Engineer: An aspartate stands out on one helix of this site, a negative charge close to a phenylalanine and a leucine. The target is a DUF982 domain-containing protein from Paracoccaceae, and the binder is a nanobody.

Target sequence: MWSQPVVFVHEKRGLQSIKSSFEALQILDSWWTKVDGAAYKNAIIVCVSAMQGERTHEDARAAFISALIEGDIDLAPVEKS

Starting nanobody: EVQLVESGGGLVQAGGSLRLFCAASGFGLYRIMIAWLRQAPGKRREWVALIDRTGSPFYADSVKDRFTISRDNAKNTVSLQMNSLKPEDTAIYFCARFGAFMLSLWGQGTQVTVSS

Structure prediction before any mutation:
Amino acid sequence: MWSQPVVFVHEKRGLQSIKSSFEALQILDSWWTKVDGAAYKNAIIVCVSAMQGERTHEDARAAFISALIEGDIDLAPVEKS
Amino acid sequence: EVQLVESGGGLVQAGGSLRLFCAASGFGLYRIMIAWLRQAPGKRREWVALIDRTGSPFYADSVKDRFTISRDNAKNTVSLQMNSLKPEDTAIYFCARFGAFMLSLWGQGTQVTVSS
Repeated sequence: MWSQPVVFVHEKRGLQSIKSSFEALQILDSWWTKVDGAAYKNAIIVCVSAMQGERTHEDARAAFISALIEGDIDLAPVEKS
Repeated sequence: EVQLVESGGGLVQAGGSLRLFCAASGFGLYRIMIAWLRQAPGKRREWVALIDRTGSPFYADSVKDRFTISRDNAKNTVSLQMNSLKPEDTAIYFCARFGAFMLSLWGQGTQVTVSS
């Protein structure tokens, strides 16, 4: 569980909020479209590594945010709405 | 009806090689993220290798450069080539599908034993 969720806007699925590395990995494996990017590939590795305890879950959160930016997916405010 | 079945495990000497196979029935493996995990006695299940929807491979540091994951869409299988095996690679190896619905589909596992 991340200390803060990541909130973002998907053009077809609307507002999304996730708060774990597992949820992030599921998104990367399901409807993600920008699969050739370096940030996408890094997010896969860091999320899986965090689930094994080799990286922190906060590292995975940061990696997922970078993948959102690479994919041109709009972030929404989390704690400062 | 929907199943993943692992095969190819066995006993091998340190430094040897094995090739594991993960076969899917009831669904196709193309464009699906498939992972190999392993569980040694008394340890947590750990991620070993993963192939994403585009065929890009990913590896845990402990197996990088020794293991190779690949997908054969024509045979509907994912394989794990394991080279330079060490006793610490001894484990039950599972293939798993990660899906959007939180359900992990797992096989029964295949035992790999590496003797010194």

How should I read the results?

Analyst: Both the structures and the judgments of their interfaces are computed, with nothing measured. Residues are numbered sequentially along each chain, without an antibody scheme. Each step is compared with the working design, the best so far.

Engineer: The first swap is D52L, in the binder's CDR2. What does that aspartate touch, and what happens?

Analyst: The starting nanobody has no reliable placement, so D52 has no contacts to describe. With the swap, the modelled interface improves, and this becomes the working design. L52 rests against target D29 and I44. Removing a negative charge near D29 while offering I44 a nonpolar partner probably helps.

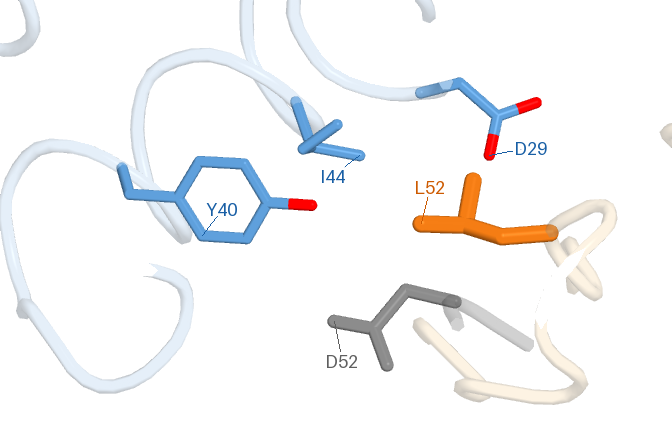
Binder swap D52L near target D29, Y40 and I44, with the old side chain gray, the new one orange and target residues blue. Dashes in these pictures mark polar contacts in a single prediction; the text goes by what most predictions agree on, which may be fewer bonds.

Engineer: What about M33F in CDR1, where the methionine lies against target L25 and D29?

Analyst: It ranks far worse, and M33 stays. The nanobody can no longer be placed with confidence. A rigid ring may fit these particular surroundings less easily than flexible methionine, but there are no contacts to confirm that.

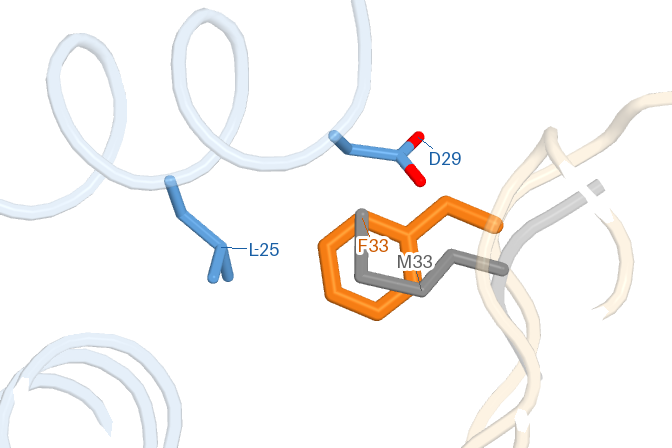
Binder swap M33F beside target L25 and D29.

Engineer: Next, M33E comes with F58W and Y59I in CDR2.

Analyst: M33 meets target L25 and D29, F58 covers target K41, I44 and I45, and Y59 grazes I45. The combination is computed to be strongly unfavorable and is dropped. No dependable pose emerges. Glutamate might repel D29, or tryptophan might crowd the helix, but the effects cannot be separated.

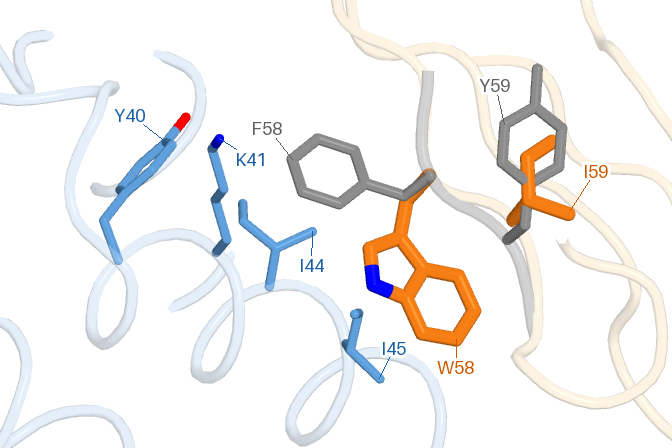
Binder swaps F58W and Y59I, overlaid on the earlier pose, with target Y40, K41, I44 and I45.

Engineer: How do F98L and A100P fare in CDR3?

Analyst: F98 sits against target L25 and M51, while A100 just reaches target F22. The pair ranks better, and both swaps carry forward. P100 now presses on F22, and L98 lightly contacts target F22, L25, V48 and M51. Binder L50 also gains target V48, and binder E46 is no longer near the like charge of target E54. Proline may steady the loop while giving F22 a nonpolar surface, though the gain belongs to the pair.

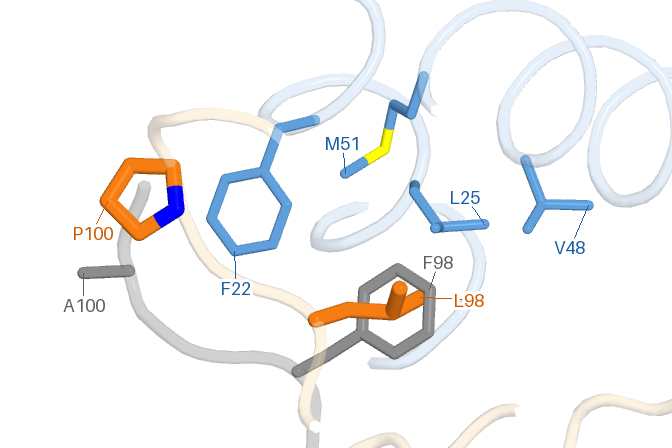
Binder swaps F98L and A100P among target F22, L25, V48 and M51.

Engineer: Back in CDR2, what do R53P and S56R do?

Analyst: R53 lies against target D29, forming a salt bridge and a backbone hydrogen bond, while S56 has no consistent partner. The modelled interface deteriorates sharply, so the pair is set aside. P53 still touches D29 without either bond, and R56 only brushes target D29, V35 and Y40. Binder W47 loses target Q52 and E54, and binder M33 loses D29. New polar contacts, including a salt bridge from binder R44 to target E54, apparently fail to compensate.

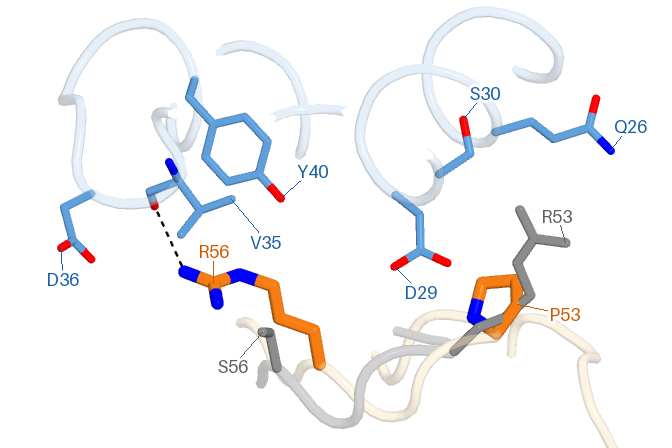
Binder swaps R53P and S56R near target D29, V35 and Y40.

Engineer: Now R53P comes with its neighbor T54N, plus L103F in CDR3.

Analyst: R53 has those same bonds to target D29, T54 reaches D29 through a backbone hydrogen bond, and L103 skims target Q52. This set is computed to be favorable, and all three join the working design. P53 rests on D29, while N54 keeps the backbone bond and adds hydrogen bonds to D29's side chain and backbone. F103 lies across target V48 and Q52. Elsewhere, binder F58 gains target Y40, binder R45 bonds to Q52 through its backbone, and binder M33 trades D29 for target Q26. The added bonds and aromatic packing plausibly outweigh the lost salt bridge.

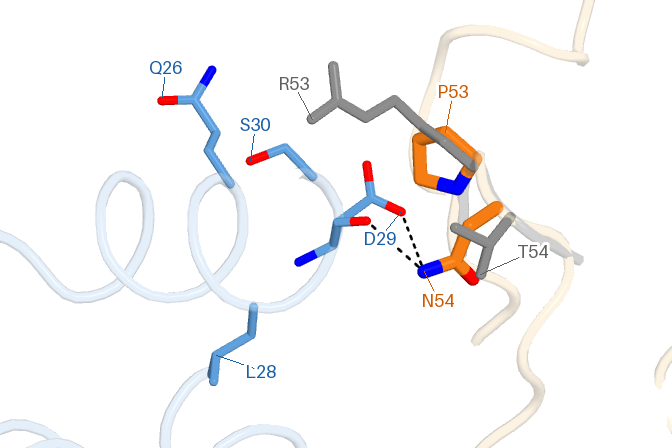
Binder swaps R53P and T54N beside target Q26, L28, D29 and S30.

Engineer: Binder L98 now contacts target F22 and M51, and P100 also meets F22. What follows from L98A with P100L?

Analyst: The variant ranks much worse and is discarded. Its position on the target is uncertain. Alanine may leave a gap between F22 and M51, and losing proline may loosen the loop; either could be responsible.

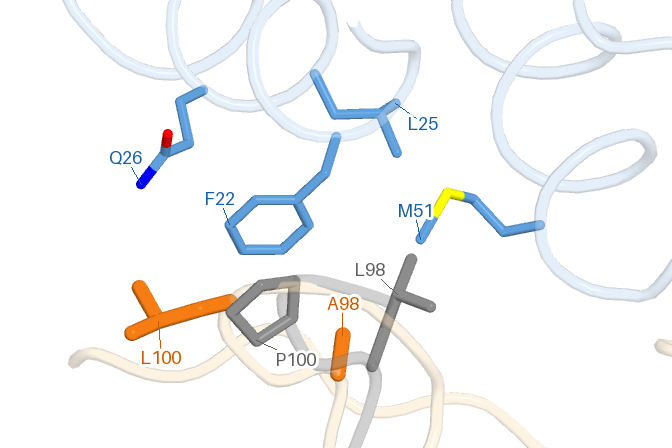
Binder swaps L98A and P100L, overlaid on the earlier pose, with target F22, L25, Q26 and M51.

Engineer: And F58I together with G99W?

Analyst: F58 spans target Y40, K41 and I44, and G99 in CDR3 makes glancing contact with target F22 and M51. Together the swaps are computed to be highly unfavorable, so neither is kept. There is no trustworthy pose to inspect. Isoleucine lacks the ring's broad face, and tryptophan demands far more room than glycine, so both are suspects.

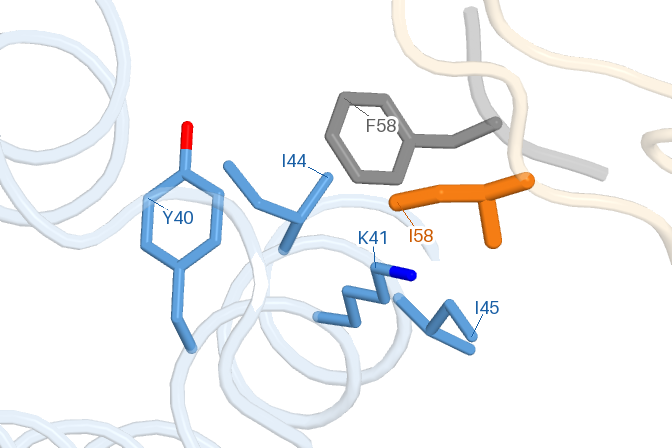
Binder swap F58I facing target Y40, K41, I44 and I45.

Engineer: F103L restores the original leucine where the ring meets target V48 and Q52. Does it matter?

Analyst: The modelled interface deteriorates greatly, to the point that no reliable placement remains, and F103 stays. This single reversal shows that the design carrying P53 and N54 depends on the phenylalanine. Its ring probably covers V48 and Q52 in a way leucine cannot.

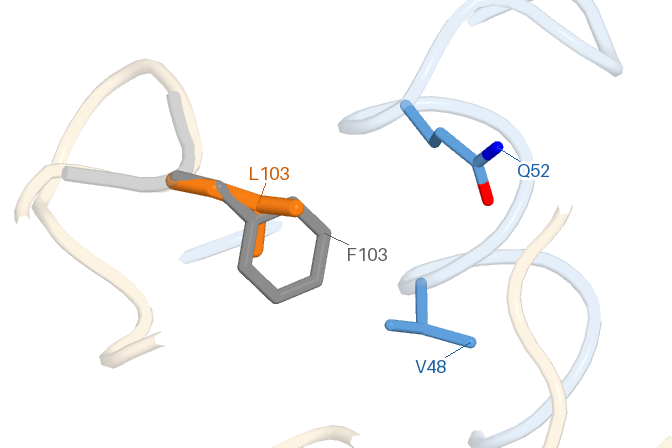
Binder swap F103L next to target V48 and Q52.

Engineer: Binder L52 currently leans on target D29. What does L52R do there?

Analyst: It ranks far worse, so leucine is retained. The prediction gives no settled pose, and thus no evidence of a salt bridge. Arginine may be too long and polar for the space between target D29 and I44, even with an opposite charge nearby.

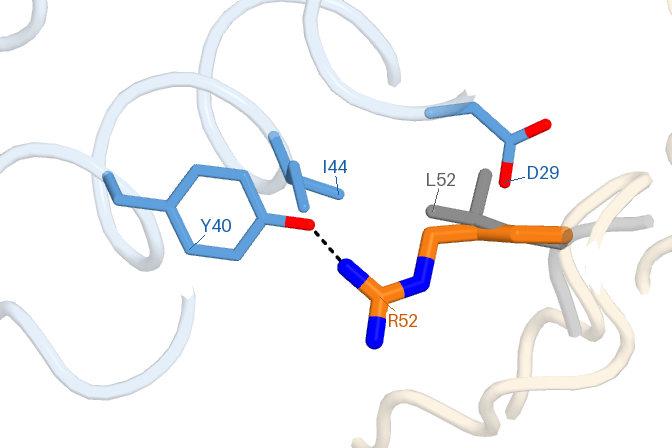
Binder swap L52R near target D29, Y40 and I44.

Engineer: What about S56R alone, at the serine with no regular target partner?

Analyst: The ranking is about the same, and the working design keeps S56. R56 lies against target V35 and hydrogen bonds to its backbone. Perhaps the cost of ordering a long, well-solvated side chain cancels what those contacts offer.

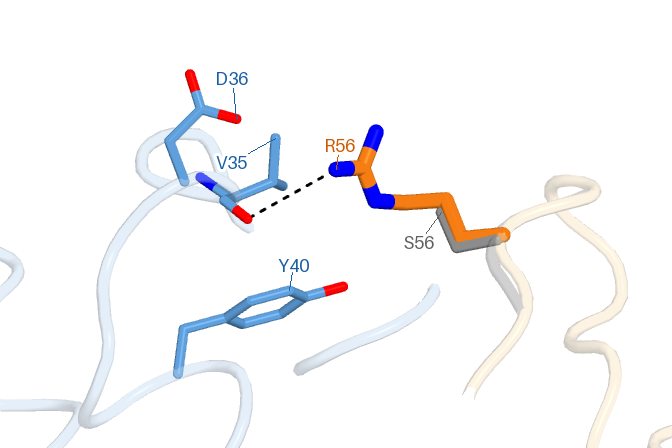
Binder swap S56R beside target V35, D36 and Y40.

Engineer: F58L changes the ring that covers target Y40, K41 and I44. How does that step go?

Analyst: It is computed to be very unfavorable, and F58 remains. The variant cannot be positioned reliably. Since leucine is also hydrophobic, this patch seems to need phenylalanine's reach and flat shape as well.

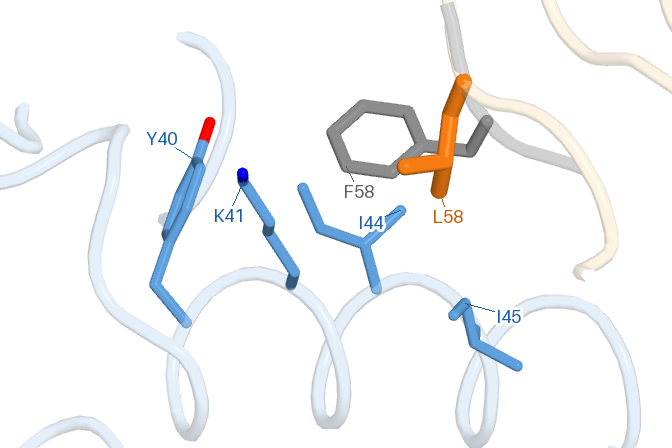
Binder swap F58L with target Y40, K41, I44 and I45.

Engineer: Next are L98H and G99R. Both old residues contact target F22 and M51, the glycine only faintly.

Analyst: The modelled interface deteriorates severely, and both swaps are dropped. No convincing arrangement of the complex appears. Polar or charged groups probably suit this nonpolar patch poorly, though the step cannot apportion the blame.

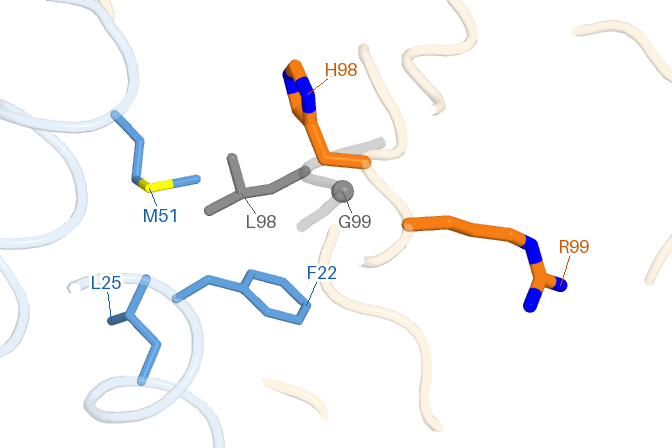
Binder swaps L98H and G99R, overlaid on the earlier pose, with target F22, L25 and M51.

Engineer: M102 in CDR3 grazes target M51. What happens with M102G?

Analyst: The swap is computed to be roughly neutral, so the working design is unchanged. G102 makes similarly slight contact with M51, suggesting that the binder's methionine side chain contributes little.

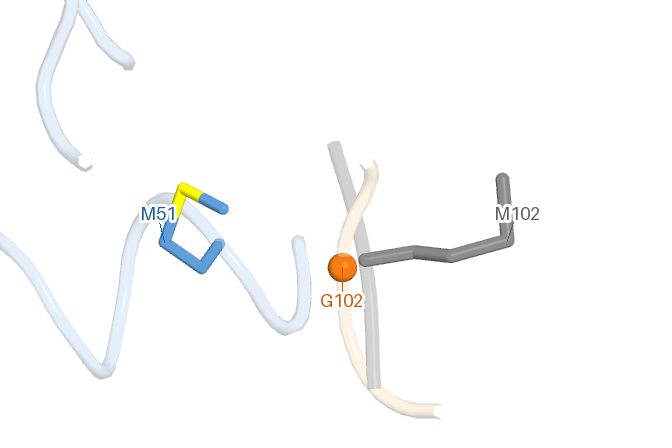
Binder swap M102G near target M51.

Engineer: How about L52I with L98R?

Analyst: L52 touches target D29, and L98 sits against target F22 and M51. This pair ranks much worse, and both leucines stay. I52 still meets D29, but R98 leaves F22 and M51 for target L25 and Q26, forming a salt bridge with D29. Binder N54 and R45 lose their backbone hydrogen bonds to target D29 and Q52 respectively, and binder E46 again approaches target E54. The salt bridge seems a poor trade for these losses, though isoleucine's different shape may also contribute.

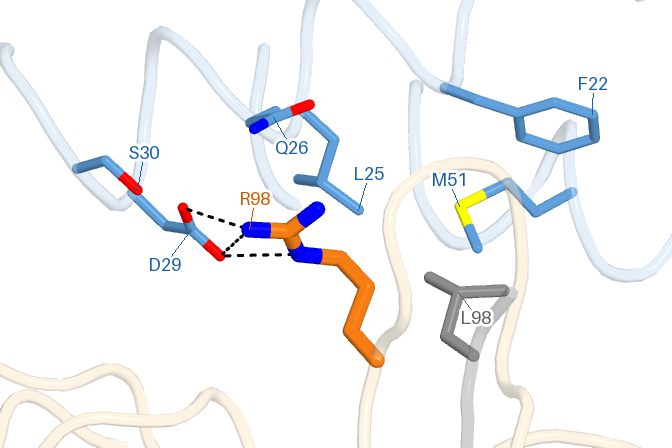
Binder swap L98R among target F22, L25, Q26, D29 and M51.

Engineer: Then comes L50F in CDR2, with F103Y. Both old side chains contact target V48, and F103 also covers target Q52.

Analyst: The computed effect is strongly unfavorable, and neither is adopted. F50 reaches target I44 as well as V48, while Y103 hydrogen bonds to Q52 but gives up V48. Binder framework residues L37 and R45 both lose Q52. The extra bulk may shift the nanobody on this helix, with either swap a possible cause.

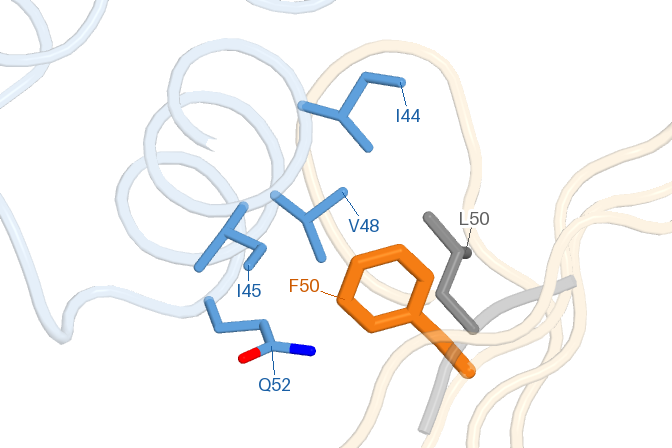
Binder swap L50F facing target I44, I45, V48 and Q52.

Engineer: What does L52V do to the contact between that leucine and target D29?

Analyst: The modelled interface deteriorates markedly, leaving L52 in place. Valine hardly reaches D29, and binder M33 loses target Q26. The shorter side chain probably underfills the space that leucine occupies.

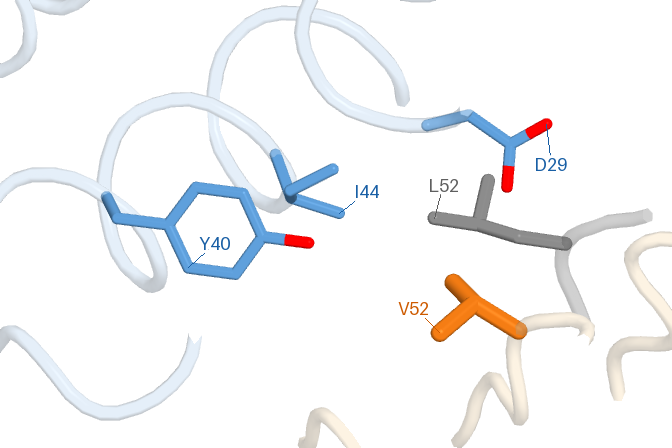
Binder swap L52V beside target D29, Y40 and I44.

Engineer: Now M33F is paired with M102G. Here M33 lies against target L25 and Q26, and M102 brushes target M51.

Analyst: The pair ranks better and enters the working design. F33 spreads over target F22, L25, Q26 and D29, binder L52 regains target I44, and G102 still only skims M51. Because M102G alone is neutral in the same background, F33 is the likely source of the gain, although it may need the glycine. M33F ranks far worse in the earlier design, so the intervening CDR2 and CDR3 changes may create a setting that accommodates the ring.

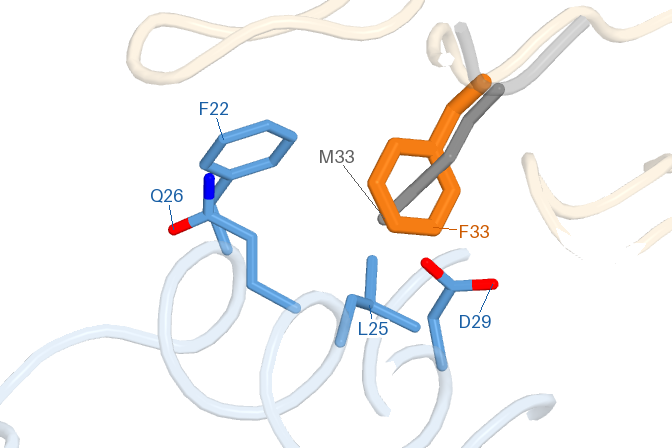
Binder swap M33F with target F22, L25, Q26 and D29.

Engineer: What about F33K with L98R? F33 covers target F22, L25, Q26 and D29, and L98 meets target F22 and M51.

Analyst: That step is computed to be heavily unfavorable and is not kept. The nanobody has no credible placement. Two positive charges probably cannot replace the nonpolar packing around F22, even with D29 close by.

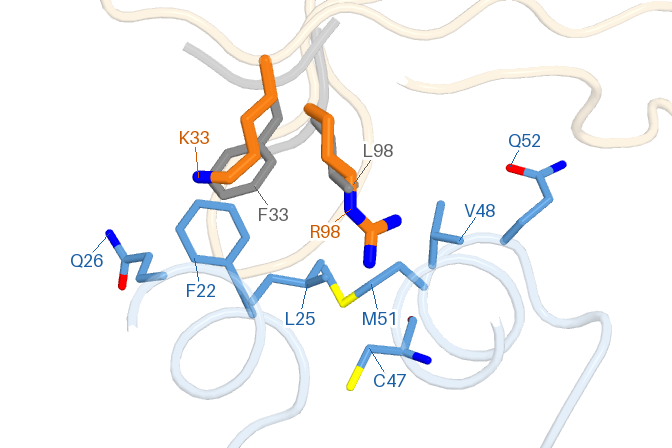
Binder swaps L98R and F33K, overlaid on the earlier pose, with target F22, L25, Q26, V48 and M51.

Engineer: Which design comes out best overall?

Analyst: The one carrying M33F, D52L, R53P, T54N, F98L, A100P, M102G and L103F. It ranks far better than the start, and its interface is predicted with confidence.

Final sequence: EVQLVESGGGLVQAGGSLRLFCAASGFGLYRIFIAWLRQAPGKRREWVALILPNGSPFYADSVKDRFTISRDNAKNTVSLQMNSLKPEDTAIYFCARLGPFGFSLWGQGTQVTVSS

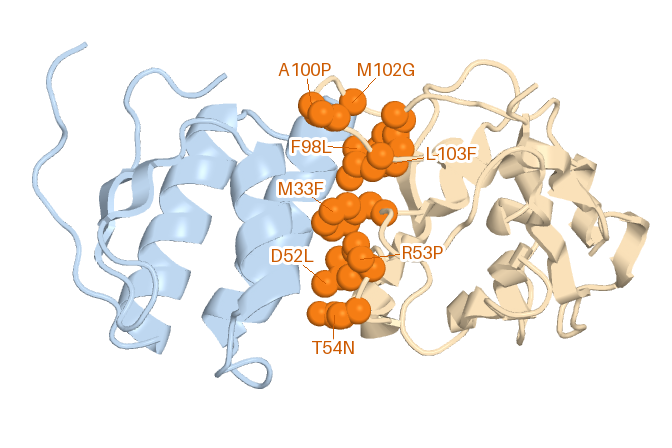
The whole final complex, with the target pale blue, the binder pale orange and side chains that differ from the start as orange spheres.

Engineer: So what does this target want from a binder?

Analyst: The predictions favor closely fitted nonpolar side chains across its helices. Binder F33, L98 and P100 gather around target F22, with F33 extending to L25 and L98 to M51. Phenylalanine is favored at binder position 58, over target Y40, K41 and I44, and at 103, over target V48 and Q52. Binder L50 and framework W47 add to the cover on V48. W47 also hydrogen bonds to target S49 and E54, while binder L37 and R45 hold Q52.

Around target D29, the favored partners are neutral: binder L52 and P53 for packing, and N54 for hydrogen bonds. Binder positions 56 and 102 appear tolerant of the swaps tried.

The predictions argue against charges at binder positions 33, 52 and 98, though only at 52 is that tested alone. They also disfavor shortening L52 to valine, replacing F58 or F103 with leucine, and enlarging positions 50 and 103 together. An added salt bridge or hydrogen bond does not ensure a better ranking, and a swap such as M33F can be favored or disfavored depending on the rest of the binder.